The target is a transglycosylase from Paenibacillus.

Target sequence: MSTAQASKAIPAICNEGCGEQFEVKGFQKERLPGAVEKTFFTCPHCQREYVAFYTDTEVRQLQDKIRRIQSQLQNPRADQAATLKKIKKTQASIKAGMDRVRVAVEGGNQHV

Starting minibinder sequence: PPPPSKRPKKVHVRFEGGSNITFILTSDEISELFESEEEEVEDGYSYNWIYFEGQIAPAWAKVED

The two are predicted to dock like this:
């Protein structure tokens, strides 16, 4: 049996669209100009898109990095305090990067 | 006076990507999916990290009730 679990379905209300309840089972991804990737989910009743975040290459590298750092919390040999500090630092970098990419996308300027 | 009997709870989320959604979650699910930051609080919203389907992303969240 695969150890990869299906994502937990999350009930949501389509409050920006049809108002119906639906289940969010996972994210969809769409590639945009400038190596930007839109991560979103869609209401199955009215097809309204809910954009969770935009990433570029730098942000995706940071997301890969933070997943590796977080896995170190399961290693009893790792310095837990130092690992948590790296997580917080990387989180700040991810937030800053996502803000930058979103602003560029929303401004119609797709070069970053 | 009868308060709203809502279990699970509504969680209003403003994603970093700009969209707003309301999730319906139990207290256990909120603890599993959201990591609250103490960095900012705005209009009852707190900054959170969402751990959803292997994704790690920031969002603003407000728990109703």
């Amino acid at each position: 049996m695969s150890t990869a679990q299906a994502s937990k379905a999350i009930p949501a209300i389509c409050n920006e669209g049809c108002g119906e309840q639906f289940e969010v089972k996972g994210f969809q991804k769409e590639r945009l100009p400038g190596a930007v990737e839109k991560t979103f989910f869609t209401c199955p009743h009215c097809q309204r898109e809910y954009v969770a975040f935009y990433t570029d290459t730098e942000v995706r590298q940071l997301q890969d990095k933070i997943r590796r750092i977080q896995s170190q919390l399961q290693n009893p040999r790792a310095d837990q305090a130092a690992t948590l500090k790296k997580i917080k630092k990387t989180q700040a970098s991810i937030k800053a990067g996502m803000d930058r990419v979103r602003v560029a996308v929303e401004g119609g300027n797709q070069h970053v | 006076p009868p308060p709203p009997s809502k279990r699970p709870k509504k969680v209003h989320v403003r994603f970093e990507g700009g969209s707003n959604i309301t999730f319906i979650l139990t207290s256990d699910e909120i603890s599993e999916l959201f990591e609250s930051e103490e960095e900012e609080v705005e209009d009852g919203y707190s900054y959170n990290w969402i751990y959803f389907e292997g994704q790690i992303a920031p969002a603003w969240a407000k728990v109703e009730d």

All structures and effects described here are computed predictions rather than measurements, and real binding may differ.

The first mutant, p.Gln55Phe, replaces a binder strand residue that lies against target Phe27 and Phe53. In summary, predicted binding moves in neither direction, and the starting design remains the incumbent. The phenylalanine meets the same aromatic partners, so its ring appears to add little.

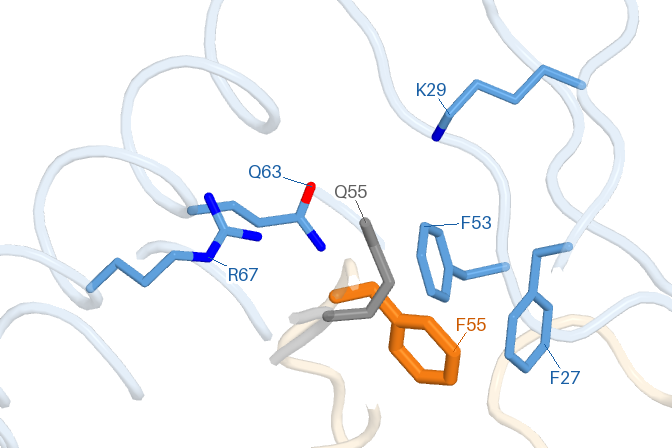
The p.Gln55Phe site with target Phe27 and Phe53, showing the old side chain in gray, the new one in orange and target residues in blue. Here and below, any dashes link polar atoms that lie close in one sampled model; the text follows the consensus of the predictions, so the two can differ.

The substitution p.Glu29Gln neutralizes a helix residue that forms a salt bridge with target Lys8. Set side by side, mutant and incumbent are predicted to bind about equally, and Glu29 stays. The glutamine has no stable target contact, which suggests that the salt bridge is dispensable.

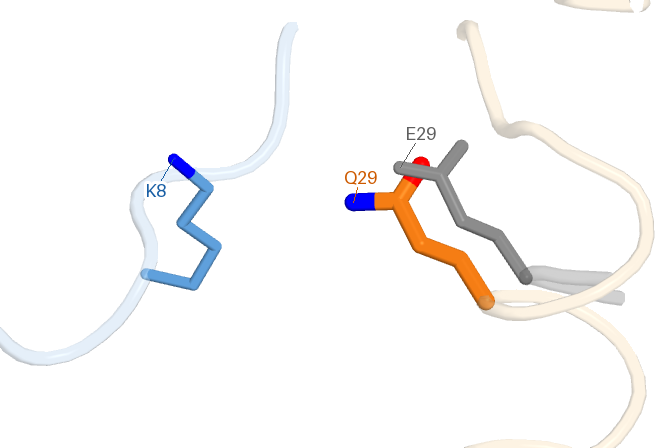
The p.Glu29Gln site with target Lys8.

In p.Glu16Asn, the original loop glutamate touches target Met98 and hydrogen-bonds through its backbone to target Ala52 and Arg102, with its charge near target Asp99. Predicted affinity is improved, and this mutant becomes the incumbent. Asparagine gives up the Met98 contact but keeps the backbone bonds and hydrogen-bonds to Asp99. The likely benefit is that a favorable polar contact replaces repulsion between carboxylates.

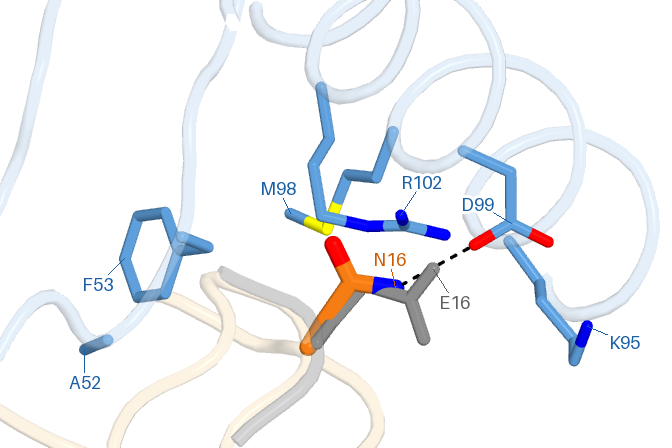
The p.Glu16Asn site with target Ala52, Met98, Asp99 and Arg102.

The mutant p.Ser19Tyr/p.Thr22Val/p.Trp49Glu alters three strand positions. Binder Ser19 contacts target Tyr50 and Val51, binder Thr22 hydrogen-bonds to target Ile13 and Asn15, and binder Trp49 covers target Gln91, Ile94 and Lys95. It is predicted to bind less tightly than the incumbent and is dropped. The tyrosine lacks serine's hydrogen bond to the Val51 backbone, the valine merely touches Asn15, and the glutamate retains only Gln91. Binder Gly17 also loses its backbone bond to target Ala52. Lost packing and hydrogen bonding may both contribute.

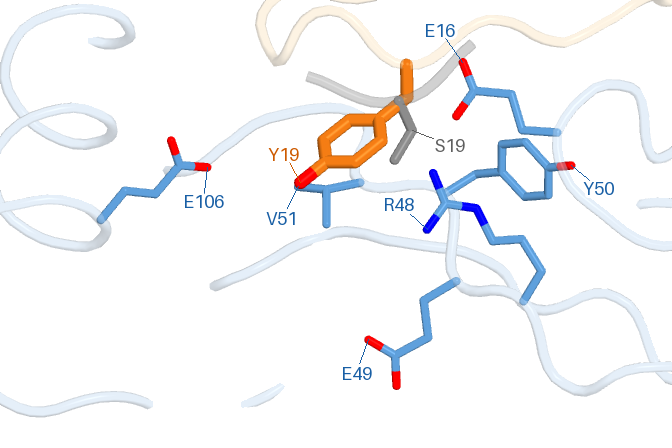
The p.Ser19Tyr site with target Tyr50 and Val51.

In p.Ile24Val/p.Gln55Glu, the original isoleucine rests on target Pro11 and Ile13, and the glutamine on target Phe53. The predicted shift in binding is negligible, so neither substitution is kept. Valine preserves the backbone bond to Pro11 but no longer packs against it, while glutamate gains salt bridges to target Lys29 and Arg67. These effects may be small or may cancel.

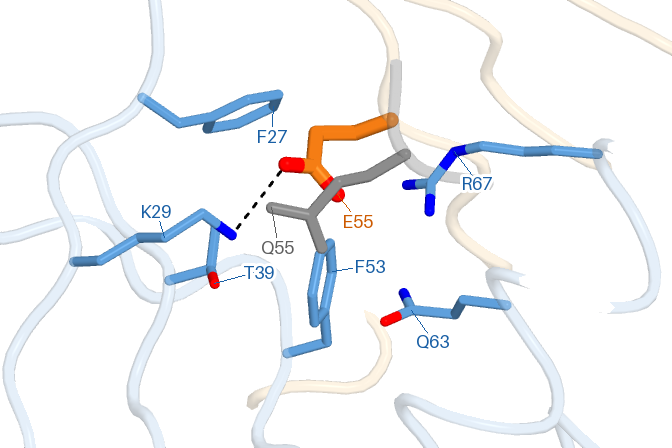
The p.Gln55Glu site with target Lys29, Phe53 and Arg67.

The substitution p.Tyr51Glu removes a strand tyrosine that hydrogen-bonds to target Gln70. Against the incumbent, which stays, the mutant is expected to bind much the same. The glutamate makes no lasting target contact, so the tyrosine's bond probably contributes little.

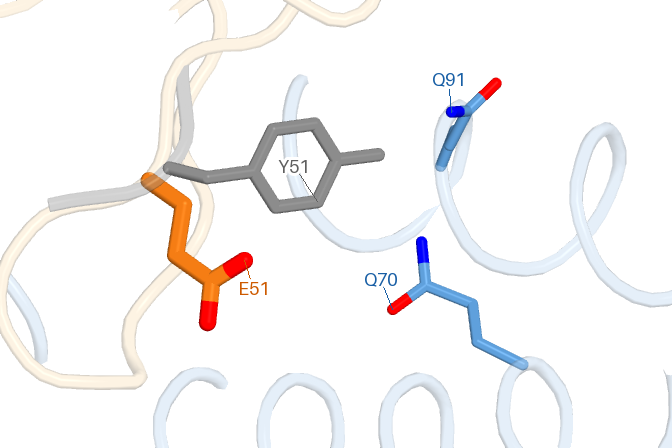
The p.Tyr51Glu site with target Gln70 and Gln91.

The mutant p.Gly17Phe/p.Ile21Leu/p.Glu53Leu changes a loop glycine bonded to the backbone of target Ala52, a strand isoleucine among target Ala12, Phe22, Phe41 and Tyr50, and a loop glutamate beside target Gly26. Its computed affinity is compromised, and the incumbent stands. Binder Leu21 keeps the same partners, and binder Phe17 and Leu53 both pack more widely, but the bond from position 17 to Ala52 disappears. The loop may need glycine's conformational freedom, although that substitution is not tested alone.

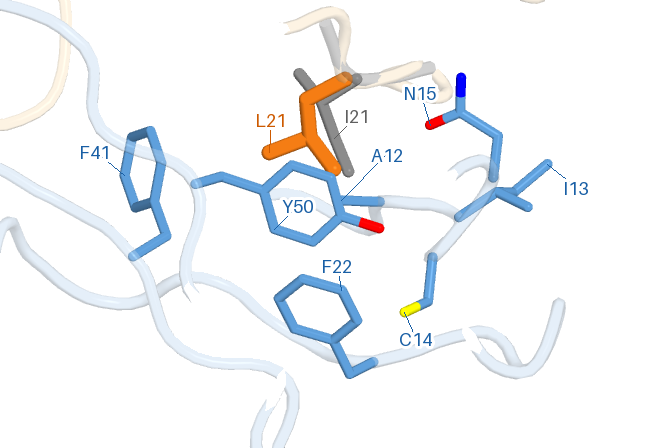
The p.Ile21Leu site with target Ala12, Phe22, Phe41 and Tyr50.

With p.Gln55Ala, the side chain lying on target Phe53 is cut to a methyl group. This mutant is predicted to bind about as tightly as the incumbent and is not retained. Even alanine reaches target Phe27 and Phe53. Together with the phenylalanine and glutamate variants, this suggests a position largely indifferent to side-chain type.

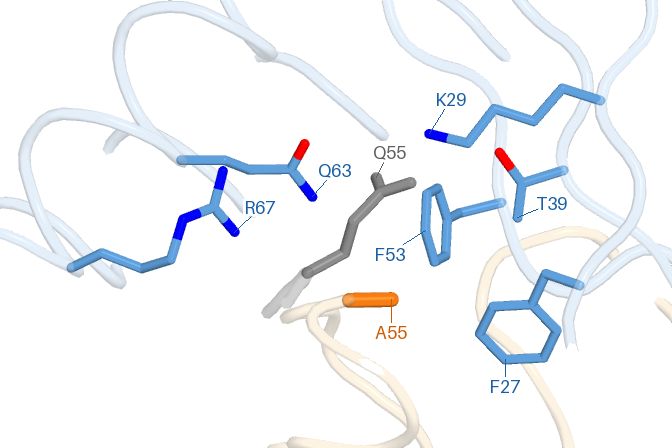
The p.Gln55Ala site with target Phe27 and Phe53.

The substitution p.Phe23Tyr adds a hydroxyl to a strand residue seated against target Ile10, Ala12 and Phe41. Modelled binding goes neither up nor down, and the phenylalanine stays. Tyrosine holds Ile10 and Ala12 but not Phe41, so either ring appears adequate.

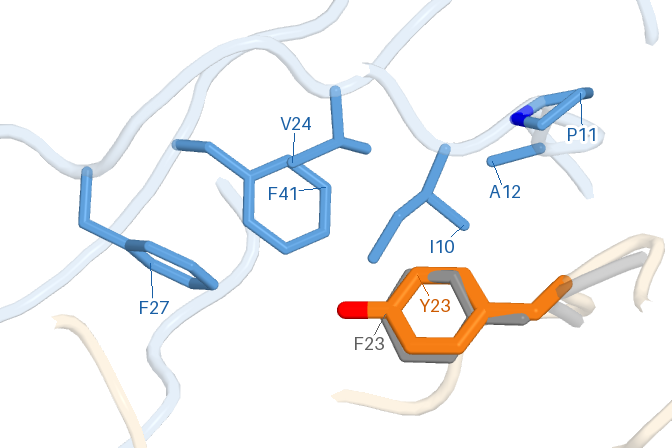
The p.Phe23Tyr site with target Ile10, Ala12 and Phe41.

The mutant p.Phe15Leu/p.Tyr47Leu replaces two aromatic strand residues, the first touching target Phe41 and Ala52 and the second target Lys95. Compared with the incumbent, it is predicted to bind tighter, and both substitutions are carried forward. Binder Leu15 additionally reaches target Tyr50 and Val51, while binder Leu47 stays on Lys95. A branched aliphatic side chain may fit the hydrophobic patch around position 15 better than a flat ring, but the two effects cannot be separated.

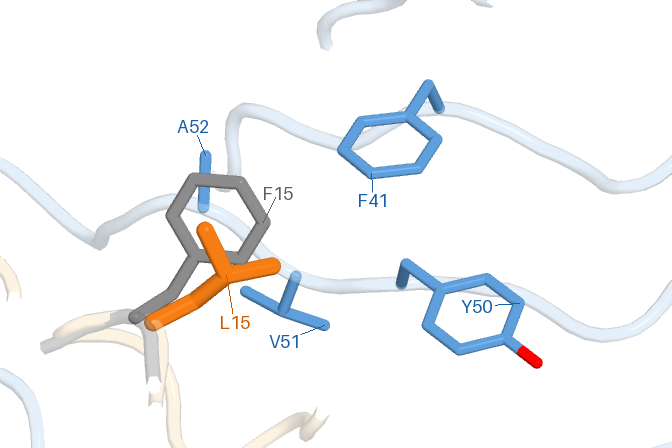
The p.Phe15Leu site with target Phe41, Tyr50, Val51 and Ala52.

In p.Leu25Val/p.Phe52Gly/p.Ile56Val, three strand residues shrink. The leucine contacts target Ile10, the phenylalanine spans target Ile10, Val24, Lys25 and Phe27, and the isoleucine backbone bonds to target Gln63. Expected affinity is compromised, and the mutant is set aside. Binder Val25 only grazes Ile10 and Gly52 has no persistent contact, whereas Val56 keeps its bond and touches target Ile66. Loss of the aromatic packing is a plausible cause, though it is not isolated.

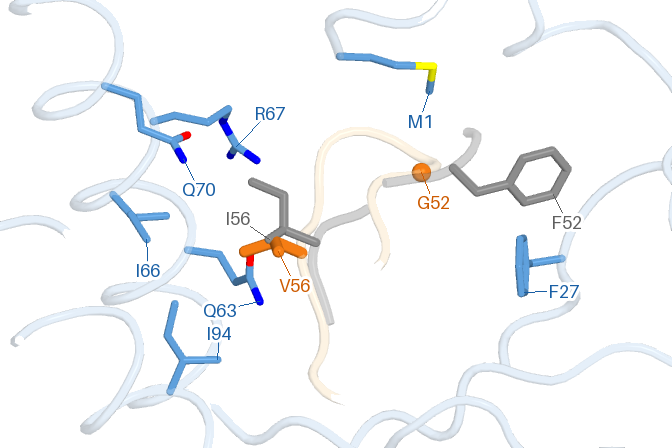
The p.Phe52Gly/p.Ile56Val sites with target Phe27, Gln63 and Ile66.

The mutant p.Ile21Thr/p.Ile50Phe/p.Glu53Asp changes the isoleucine among target Ala12, Phe22, Phe41 and Tyr50, a strand isoleucine without stable target contact, and the loop glutamate that meets target Ser7, Gly26 and Phe27. It is predicted to bind more tightly than the incumbent and replaces it. Binder Thr21 keeps only Tyr50 of the former partners but hydrogen-bonds to the backbone of target Ile13. Binder Phe50 reaches target Ile10, and binder Asp53 bonds to the backbone of target Phe27. Short polar side chains that satisfy backbone groups may explain the gain, as may the added ring.

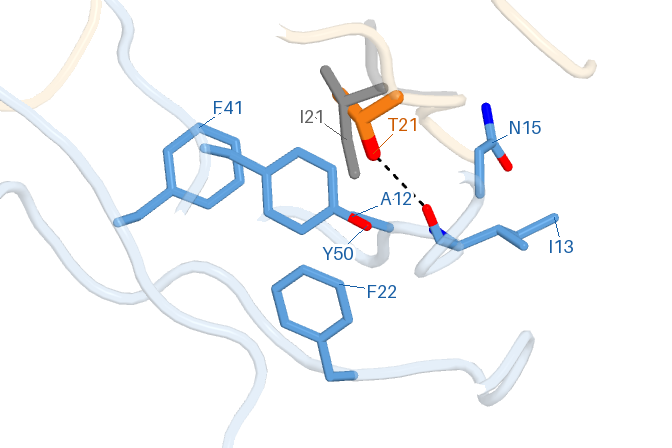
The p.Ile21Thr site with target Ala12, Ile13 and Tyr50.

The substitution p.Asn20Glu alters a strand residue that hydrogen-bonds to target Glu16 through both backbone and side chain. Predicted binding shows no clear shift, and the asparagine is kept. Only the backbone bond survives, implying that the side-chain bond matters little.

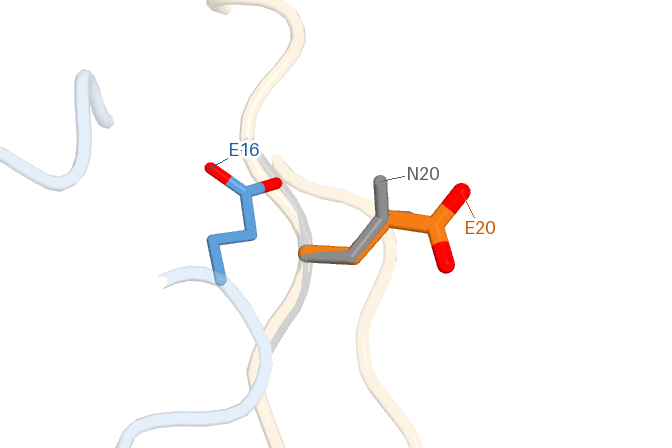
The p.Asn20Glu site with target Glu16.

In p.Asn20Trp/p.Ile56Thr, the same asparagine changes along with an isoleucine that now leans on target Ile66. Mutant and incumbent are modelled as binding about alike, so the incumbent holds. Tryptophan retains the backbone bond and lies against target Asn15, while threonine only brushes target Gln63 and Met98. Both positions seem tolerant, unless a gain offsets a loss.

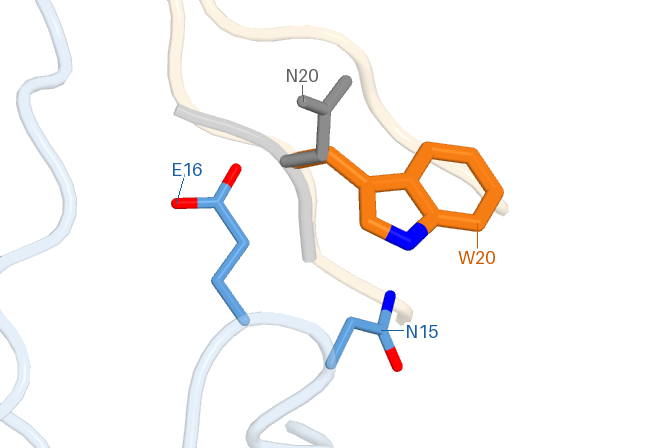
The p.Asn20Trp site with target Asn15 and Glu16.

Taken alone, p.Ile24Val shortens a residue that pairs with the backbone of target Pro11 and now touches target Ile13 and Gln21. Predicted affinity is essentially unaltered, and the isoleucine remains. Valine loses Gln21 but keeps the backbone pairing and the Ile13 contact, which probably suffice.

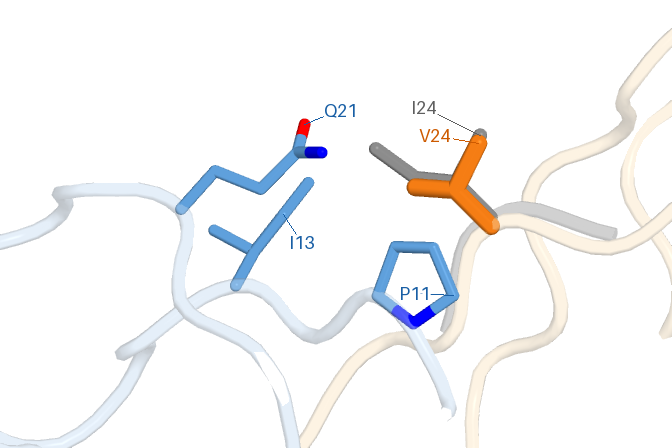
The p.Ile24Val site with target Pro11, Ile13 and Gln21.

The substitution p.Pro58Tyr replaces a strand proline resting on target Lys95 and Met98. The mutant is predicted to bind less tightly than the incumbent and is dropped. Tyrosine keeps those partners and adds a hydrogen bond to target Asp99, so the local contacts do not explain the decline. Binder Phe50 does lose target Ile10, hinting that proline's rigidity may help position the sheet.

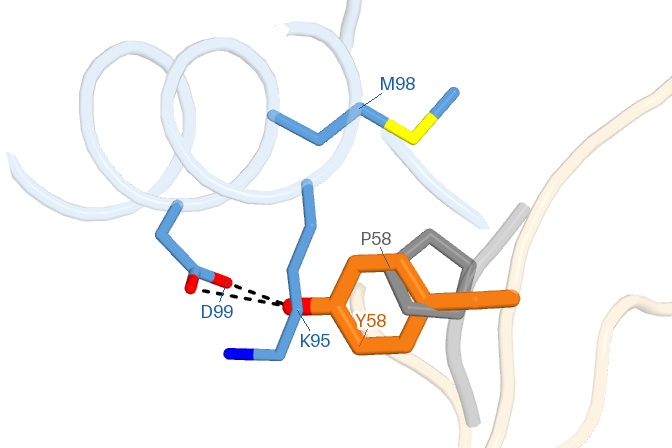
The p.Pro58Tyr site with target Lys95, Met98 and Asp99.

The best design overall carries p.Phe15Leu/p.Glu16Asn/p.Ile21Thr/p.Tyr47Leu/p.Ile50Phe/p.Glu53Asp. It is predicted to bind far better than the starting design, and its interface is modelled with confidence.

Final sequence: PPPPSKRPKKVHVRLNGGSNTTFILTSDEISELFESEEEEVEDGYSLNWFYFDGQIAPAWAKVED

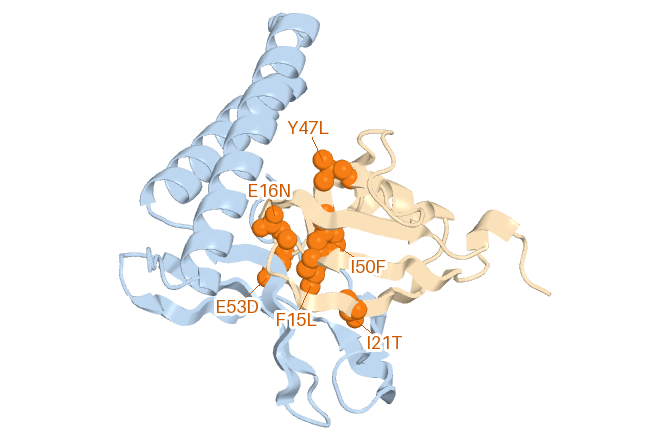
The final complex, with the target in pale blue, the binder in pale orange and side chains that differ from the start as orange spheres.

For this target, the predictions favor backbone pairing, from binder positions 22 and 24 to target Ile13 and Pro11, and from binder Asn16 and Gly17 to target Ala52. The clearest side-chain preference is for neutral, polar asparagine at position 16, facing target Asp99. Evidence from combined substitutions also supports leucines at binder positions 15 and 47, short hydrogen-bonding side chains at 21 and 53, aromatic rings at 50 and 52 against target Ile10, and tryptophan at 49 against the target helix bearing Ile94.

The predictions disfavor glutamate at binder position 16 and tyrosine in place of Pro58. With less certainty, they argue against bulk at 17 or 19 and against removing the rings at 49 or 52. Binder positions 20, 23, 24, 29, 51 and 55 tolerate the side chains tried, and additional contacts do not by themselves ensure tighter predicted binding.